Researcher: The target is a nuclear transport factor 2 family protein from Methanolobus.

Target sequence: MNLNRSNRSTEEVFEDHLRLAKELNYKDDMKKNYSEDCIILTTKGKFSGYDGITYLAELLNEELPDAKFEYTNKLVEGNVAFLEWKGEGGNRYVDDGTDSFVIEHGRVVAQTIHYTVKNKSEKI

Starting nanobody, with both chains numbered sequentially: QVQLVESGGGLVQAEGSLRLSCLVSGDTLSRYIMGWYRQAPGKQREFVARILLGGRTEYADSVRGRFTISKDNSKKTLYLQMGSLQPEDTAVYYCRLIGSNTYWGQGTQVTVSS

Predicted structure:
């Protein structure tokens, strides 16, 4: 238990992460909402810690410049959160975004991420 | 296997310049965020400069305006041009690649005499 840091619930961490992600502010997000030892599993590989978060956030920014995100489904149970999302930026979009989170002691300790980047000319 | 070899360190007088190089073998540069870190005696390793995936650069406040990071994808080399060097820049400098795997070089010593 960390009495000098927010002793936040799973939902509070999850919602703060989503707020900062929508603001495109991964630097504050990772320091507030992630464990330094977090594990992130994606279709692009395995990542960990703040370096992993930096890489994935910068990749997503390159894929969807100045992204606008829509969170289409949010579920929280115990220490687990689930997110479905859409995003668009530049001439590209994502309509199948899916994340899962394990949150312990007020921090994300594990996350999975799946999404497919598509060009807007390929929308149907 | 990915390997990183730094070079270009040495002894230089204050206000002098050095150019560090980091030769990368075993992969292409485009898959990585690439950067320089340094560690002075008795201090923690600290961020110096990096090139993000889209080509944007970031610098620590202590080196902004004096150091320039760049890369040459065809030569698979990351550079750090260091100008206006001061004694507090004395450190071992490490190059780093960040991607689905993260790699460190062995470091090169930079010593700035007053």
């Amino acid at each position: 238990m960390n009495l000098n840091r927010s002793n936040r619930s799973t939902e509070e961490v999850f919602e703060d992460h989503l707020r900062l992600a929508k603001e495109l502010n991964y630097k504050d997000d990772m320091k507030k909402n992630y464990s330094e030892d977090c594990i992130i599993l994606t279709t692009k590989g395995k990542f960990s810690g703040y370096d992993g978060i930096t890489y994935l956030a910068e990749l997503l920014n390159e894929e969807l410049p100045d992204a606008k995100f829509e969170y289409t489904n949010k579920l929280v149970e115990g220490n687990v959160a689930f997110l479905e999302w859409k995003g668009e930026g530049g001439n590209r979009y994502v309509d199948d975004g899916t994340d899962s989170f394990v949150i312990e002691h007020g921090r994300v300790v594990a996350q999975t991420i799946h999404y497919t980047v598509k060009n807007k000319s390929e929308k149907i | 296997q990915v390997q990183l070899v730094e070079s270009g360190g040495g002894l230089v007088q204050a206000e002098g310049s050095l150019r560090l190089s980091c030769l990368v073998s075993g992969d292409t540069l485009s898959r990585y965020i690439m950067g320089w870190y340094r560690q002075a005696p008795g201090k923690q390793r600290e961020f110096v400069a990096r090139i993000l995936l889209g080509g944007r650069t970031e610098y620590a406040d202590s080196v902004r305006g004096r150091f320039t990071i760049s890369k040459d994808n065809s030569k698979k080399t990351l550079y750090l041009q260091m100008g206006s060097l001061q004694p507090e820049d004395t450190a071992v400098y490490y190059c780093r690649l960040i991607g689905s795997n993260t790699y460190w070089g062995q470091g090169t010593q930079v010593t700035v005499s007053s």

Modeller: All structures and binding outcomes here are computed, not measured.

Researcher: What does Asn101Thr + Thr102Val do in the binder's CDR3?

Modeller: Predicted binding is stronger, and this becomes the incumbent. Neither position touches the target steadily, before or after. Elsewhere, binder Arg31 gains a salt bridge to target Glu62, while binder Ile33 leaves target Glu58. Direct contacts don't explain the gain.

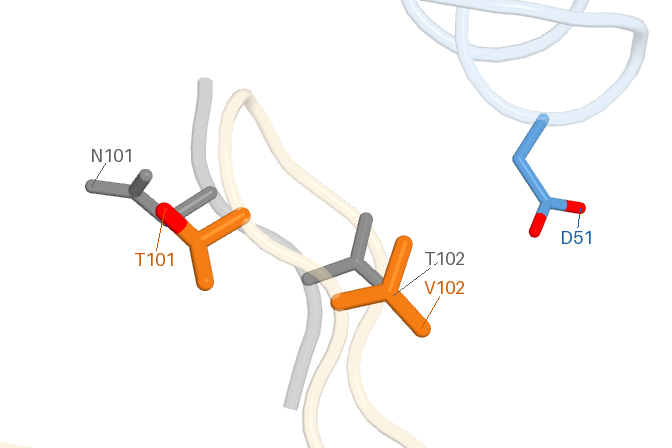
Asn101Thr + Thr102Val with target Asp51, showing old side chains in gray, new ones in orange and target residues in blue. These views use one predicted model apiece and draw its polar contacts as dashes; the text counts only contacts that most of the models share.

Researcher: And Gly54Arg, in CDR2?

Modeller: That weakens predicted binding. The glycine has no steady contact, whereas arginine lies against target Glu62 and Pro65. Added contact isn't enough; perhaps the loop needs glycine's flexibility.

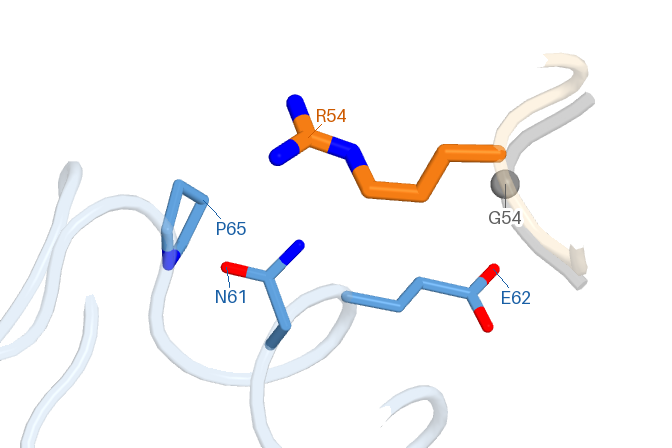
Gly54Arg with target Asn61, Glu62 and Pro65.

Researcher: What about Arg31Lys + Leu52Arg, across CDR1 and CDR2?

Modeller: Predicted binding is much weaker. Lys31 keeps the backbone hydrogen bond to target Tyr55 but loses the salt bridge to target Glu62. Arg52 adds a bridge to target Glu58, while binder Arg56 loses its own, suggesting competition. Binder Glu58 also parts from target Lys27.

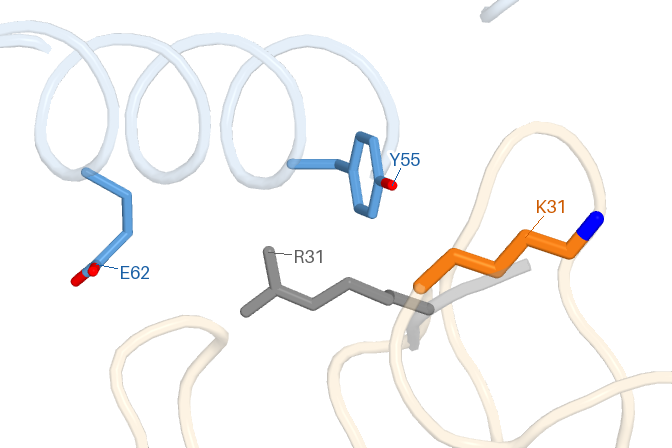
Arg31Lys with target Tyr55 and Glu62.

Researcher: How does Ile98Arg fare in CDR3?

Modeller: It strengthens predicted binding and is carried forward. Isoleucine merely rests against target Asp51; arginine forms a salt bridge with it and lies against target Phe47 and Tyr55. A long, positive side chain seems to suit this acid beside aromatic rings, even though binder Arg31 and Ser100 lose contacts.

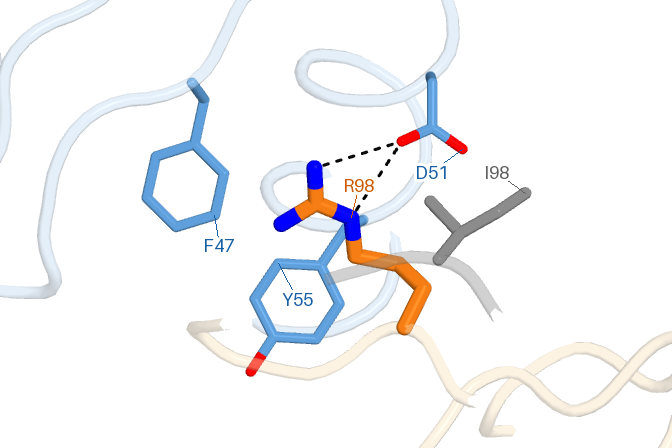
Ile98Arg with target Phe47, Asp51 and Tyr55.

Researcher: What comes of Arg50Gly + Arg96Leu, in CDR2 and CDR3?

Modeller: Much weaker predicted binding, with no reliable placement on the target. Arg50 sits near the like-charged target Lys27, while Arg96 pairs with target Asp51. Losing that pair may outweigh any relief from repulsion, but the trial doesn't separate the changes.

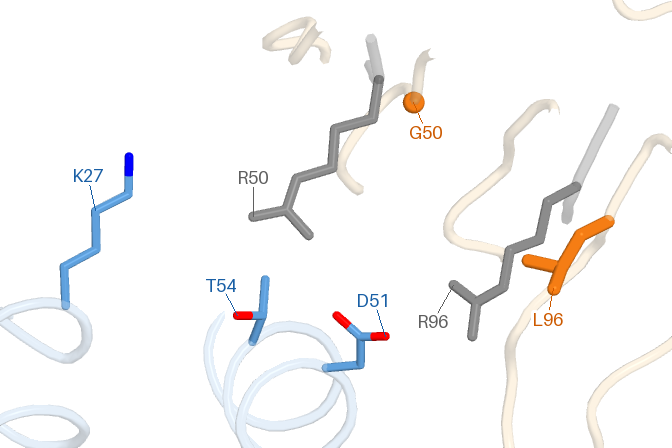
Arg50Gly + Arg96Leu with target Lys27, Asp51 and Thr54.

Researcher: And Leu53Thr + Ser100Gly, in the same loops?

Modeller: Binding is predicted to be far weaker. Thr53 hydrogen-bonds to the backbone of target Glu58 but lacks leucine's packing against target Leu59 and Glu62, plausibly because it is shorter. Position 100 only grazes the target either way, and binder Arg98 loses target Phe47.

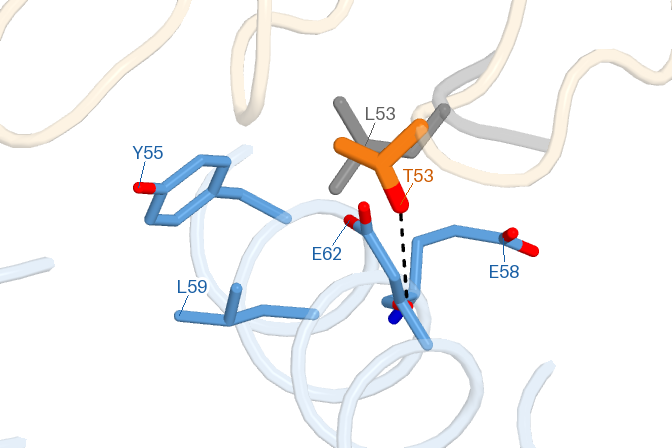
Leu53Thr with target Tyr55, Glu58, Leu59 and Glu62.

Researcher: What does Leu52Tyr + Gly99Thr do, again in CDR2 and CDR3?

Modeller: It greatly weakens predicted binding. Tyr52 meets target Glu58 as leucine does, and Thr99 presses on target Tyr55, which glycine only brushes. However, binder Glu58 loses target Lys27 and binder Arg98 loses target Phe47, so the added bulk may disturb neighbouring contacts.

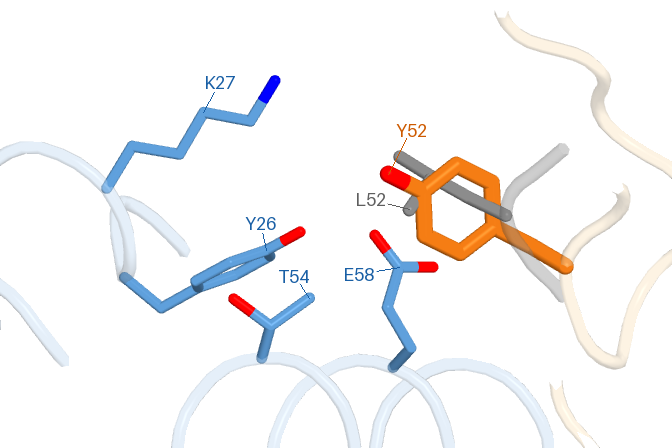
Leu52Tyr with target Tyr26, Lys27, Thr54 and Glu58.

Researcher: And Leu52Gly + Glu58Arg, both in the binder's CDR2?

Modeller: Predicted binding is far weaker. Glycine gives up most of the packing against target Glu58. The binder's new Arg58 puts a positive charge beside target Lys27, probably turning a salt bridge into repulsion.

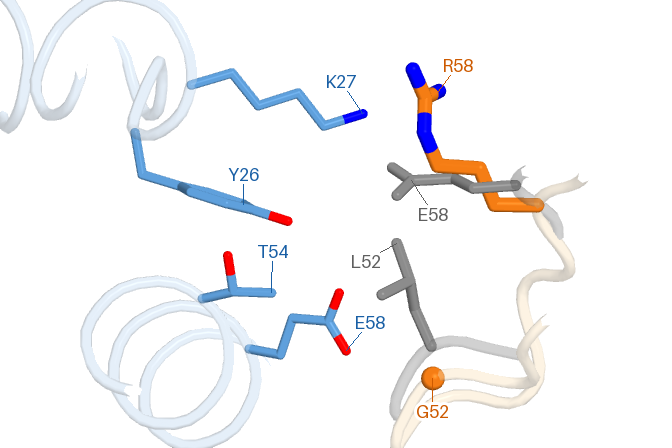
Leu52Gly + Glu58Arg with target Tyr26, Lys27, Thr54 and Glu58.

Researcher: What about Leu52Asn alone?

Modeller: That also makes predicted binding much weaker. Asparagine still lies against target Glu58, and binder Gly54 gains a backbone hydrogen bond to target Glu62, so the contacts don't explain it. Leucine's shape and nonpolar surface may matter.

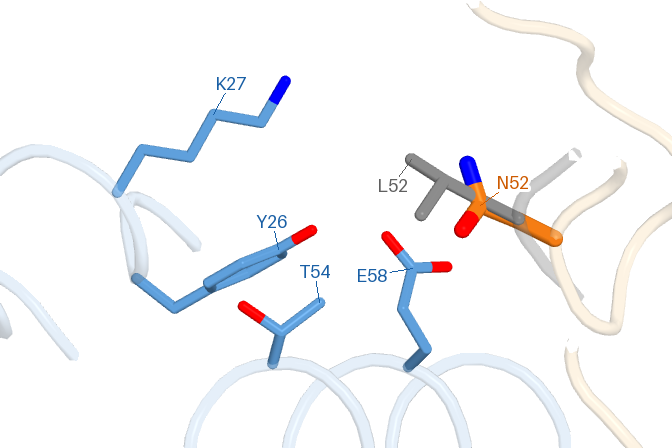
Leu52Asn with target Tyr26, Lys27, Thr54 and Glu58.

Researcher: How does Arg96Tyr turn out in CDR3?

Modeller: Predicted binding weakens sharply. Tyrosine scarcely reaches target Asp51 and cannot replace the salt bridge. Binder Leu53 and Arg98 each lose a packing partner too. This single change suggests that the charge pair anchors the interface.

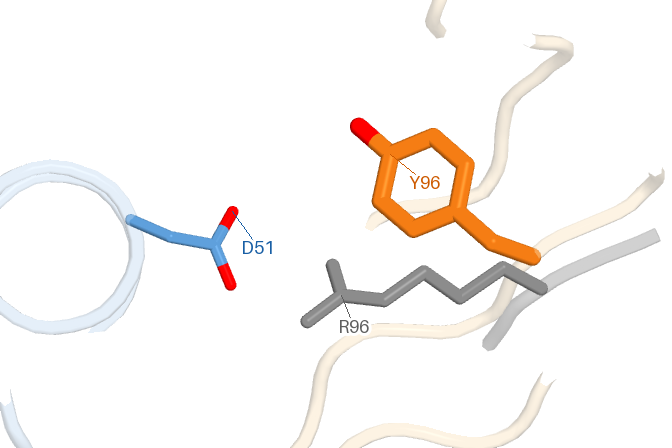
Arg96Tyr with target Asp51.

Researcher: And Leu52Pro + Arg96Leu?

Modeller: Predicted binding is much weaker, and no trustworthy complex emerges. Leu96 cannot form the bridge to target Asp51, and proline may distort CDR2 where leucine meets target Glu58.

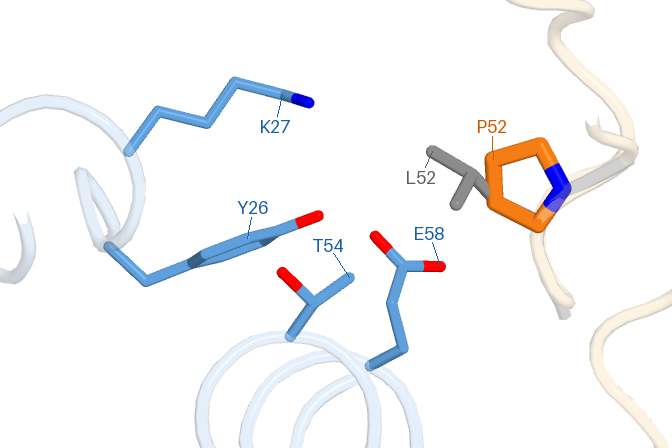
Leu52Pro, overlaid on the incumbent's pose, with target Tyr26, Lys27, Thr54 and Glu58.

Researcher: What follows from Leu53Lys + Ser100Asp?

Modeller: Far weaker predicted binding, with the binder's position uncertain. Charges replace a leucine lying against target Glu58, Leu59 and Glu62 and a lightly touching serine. Despite the nearby acids, lysine may be a poor substitute for nonpolar packing.

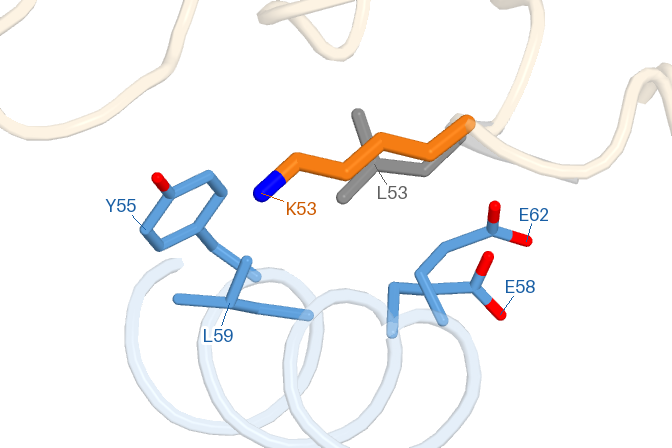
Leu53Lys, overlaid on the incumbent's pose, with target Tyr55, Glu58, Leu59 and Glu62.

Researcher: What does Arg98Gln do?

Modeller: It leaves predicted binding weaker. Glutamine touches target Asp51 and hydrogen-bonds to its backbone, but lacks arginine's salt bridge and its packing against target Phe47 and Tyr55. A neutral hydrogen bond apparently doesn't compensate.

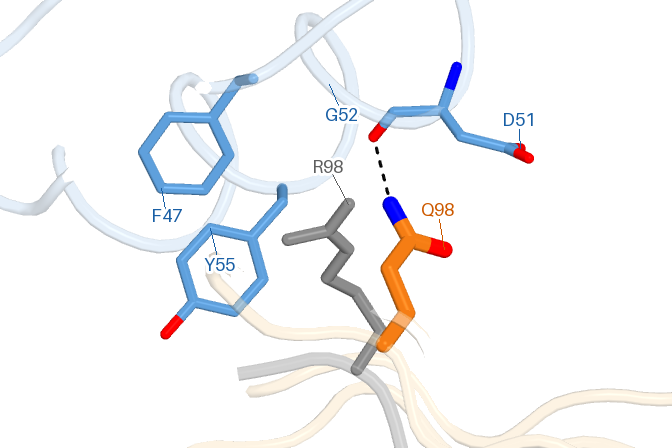
Arg98Gln with target Phe47, Asp51, Gly52 and Tyr55.

Researcher: And Arg56Tyr + Arg98Tyr, in CDR2 and CDR3?

Modeller: Predicted binding is weaker. Tyr98 fits against target Phe47, Asp51, Gly52 and Tyr55, hydrogen-bonding to the Gly52 backbone, while Tyr56 finds no steady partner. The arginines' bridges to target Glu58 and Asp51 disappear, a likely cost even though binder Arg50 now pairs with Asp51.

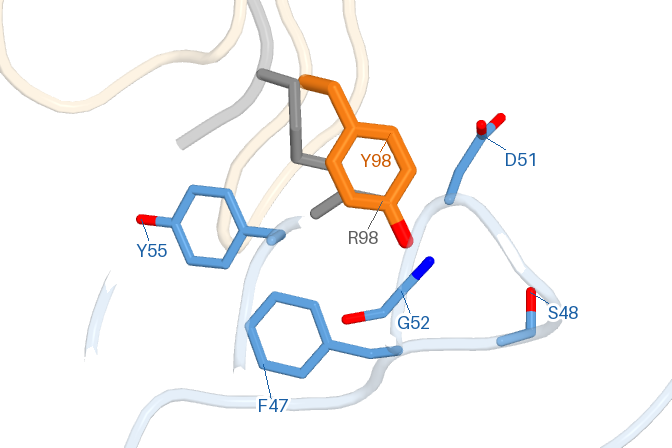
Arg98Tyr with target Phe47, Ser48, Asp51, Gly52 and Tyr55.

Researcher: What about Thr28Asp + Ser100Tyr, in CDR1 and CDR3?

Modeller: Predicted binding is stronger, and both changes join the incumbent. Where serine only skims the surface, tyrosine settles against target Lys44 and Tyr55. Position 28 has no steady contact in either form. The ring's packing is a plausible cause, but neither change is tested alone.

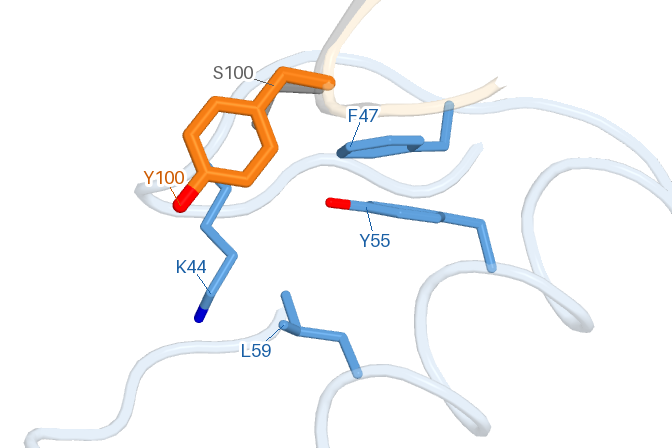
Ser100Tyr with target Lys44, Phe47, Tyr55 and Leu59.

Researcher: How does Gly99Trp fare, next door?

Modeller: Predicted binding becomes much weaker, without a dependable bound structure. The glycine lightly touches target Phe47 and Tyr55, and there may be no room for a large ring.

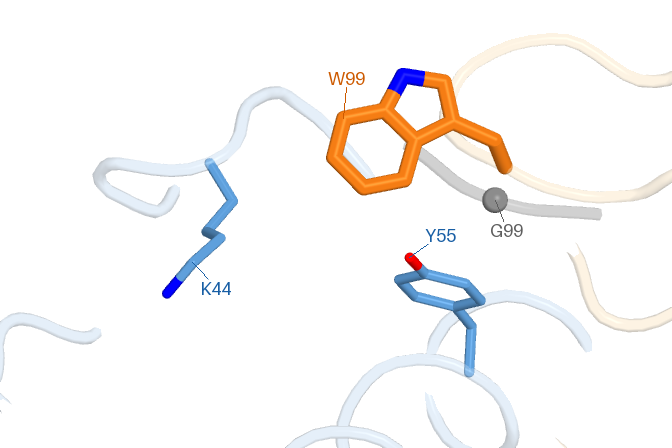
Gly99Trp with target Lys44 and Tyr55.

Researcher: And Leu52Pro + Arg96Thr?

Modeller: The prediction is for far weaker binding, with no clear docking arrangement. The leucine against target Glu58 and the arginine paired with target Asp51 both go, and the earlier single changes suggest either loss could hurt.

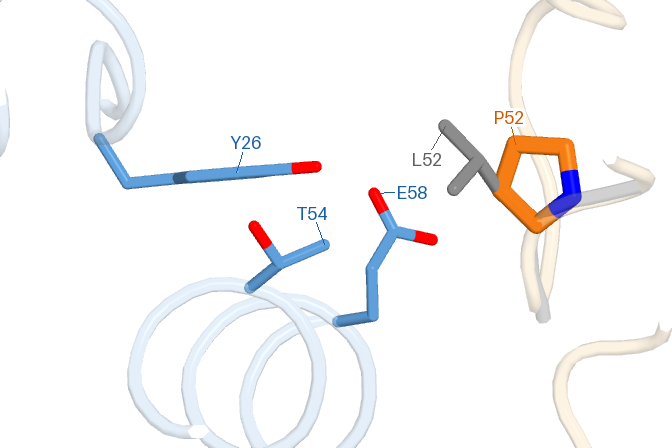
Leu52Pro, overlaid on the incumbent's pose, with target Tyr26, Thr54 and Glu58.

Researcher: What happens with Arg98Ile + Gly99Thr?

Modeller: Predicted binding is much weaker, and the complex is too uncertain to read. Restoring isoleucine removes a charge partner for target Asp51, while threonine may crowd or stiffen the loop near target Tyr55.

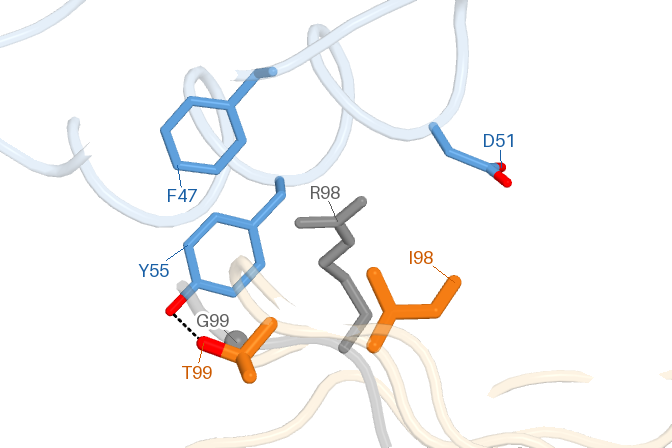
Arg98Ile + Gly99Thr with target Phe47, Asp51 and Tyr55.

Researcher: And Arg56Asp + Arg98Ser?

Modeller: This pair greatly weakens predicted binding and yields no reliable geometry. It removes arginines that bridge to target Glu58 and Asp51, and the new aspartate may repel that glutamate.

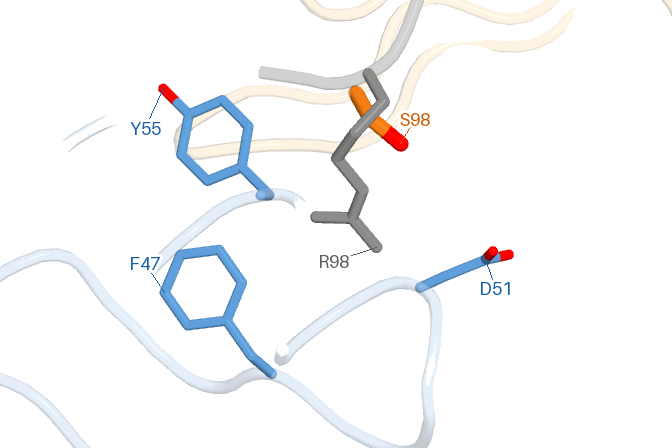
Arg98Ser with target Phe47, Asp51 and Tyr55.

Researcher: Which design is best overall?

Modeller: The one carrying Thr28Asp + Ile98Arg + Ser100Tyr + Asn101Thr + Thr102Val. Its predicted binding is much stronger than the starting design's, and its interface is modelled with confidence.

Final sequence: QVQLVESGGGLVQAEGSLRLSCLVSGDDLSRYIMGWYRQAPGKQREFVARILLGGRTEYADSVRGRFTISKDNSKKTLYLQMGSLQPEDTAVYYCRLRGYTVYWGQGTQVTVSS

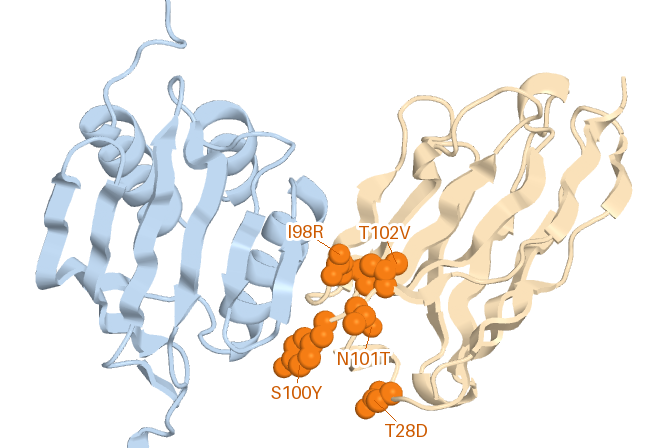
The whole final complex, with the target pale blue, the binder pale orange and side chains that differ from the start as orange spheres.

Researcher: What does this target want from a binder?

Modeller: The predictions favor complementary charges around a closely packed target helix. In CDR3, that means arginines at 96 and 98 facing target Asp51, with Arg98 also lying against target Tyr55. In CDR2, binder Arg56 pairs with target Glu58 and binder Glu58 with target Lys27, although those two positions are only changed alongside others.

For packing, they favor leucine at binder 52 against target Glu58, and probably leucine at 53 against target Tyr55, Glu58, Leu59 and Glu62. Binder Ile33 also rests on this helix but is never varied. Tyrosine at binder 100 extends the packing to target Lys44, though its gain comes together with Asp28. Binder Thr101 and Val102 are favored as a pair, without direct contact.

The predictions argue against removing the bridging arginines, replacing either leucine, placing more positive charge beside target Lys27, or enlarging binder Gly54 or Gly99. An extra contact is no guarantee of stronger predicted binding, especially when an existing salt bridge is lost.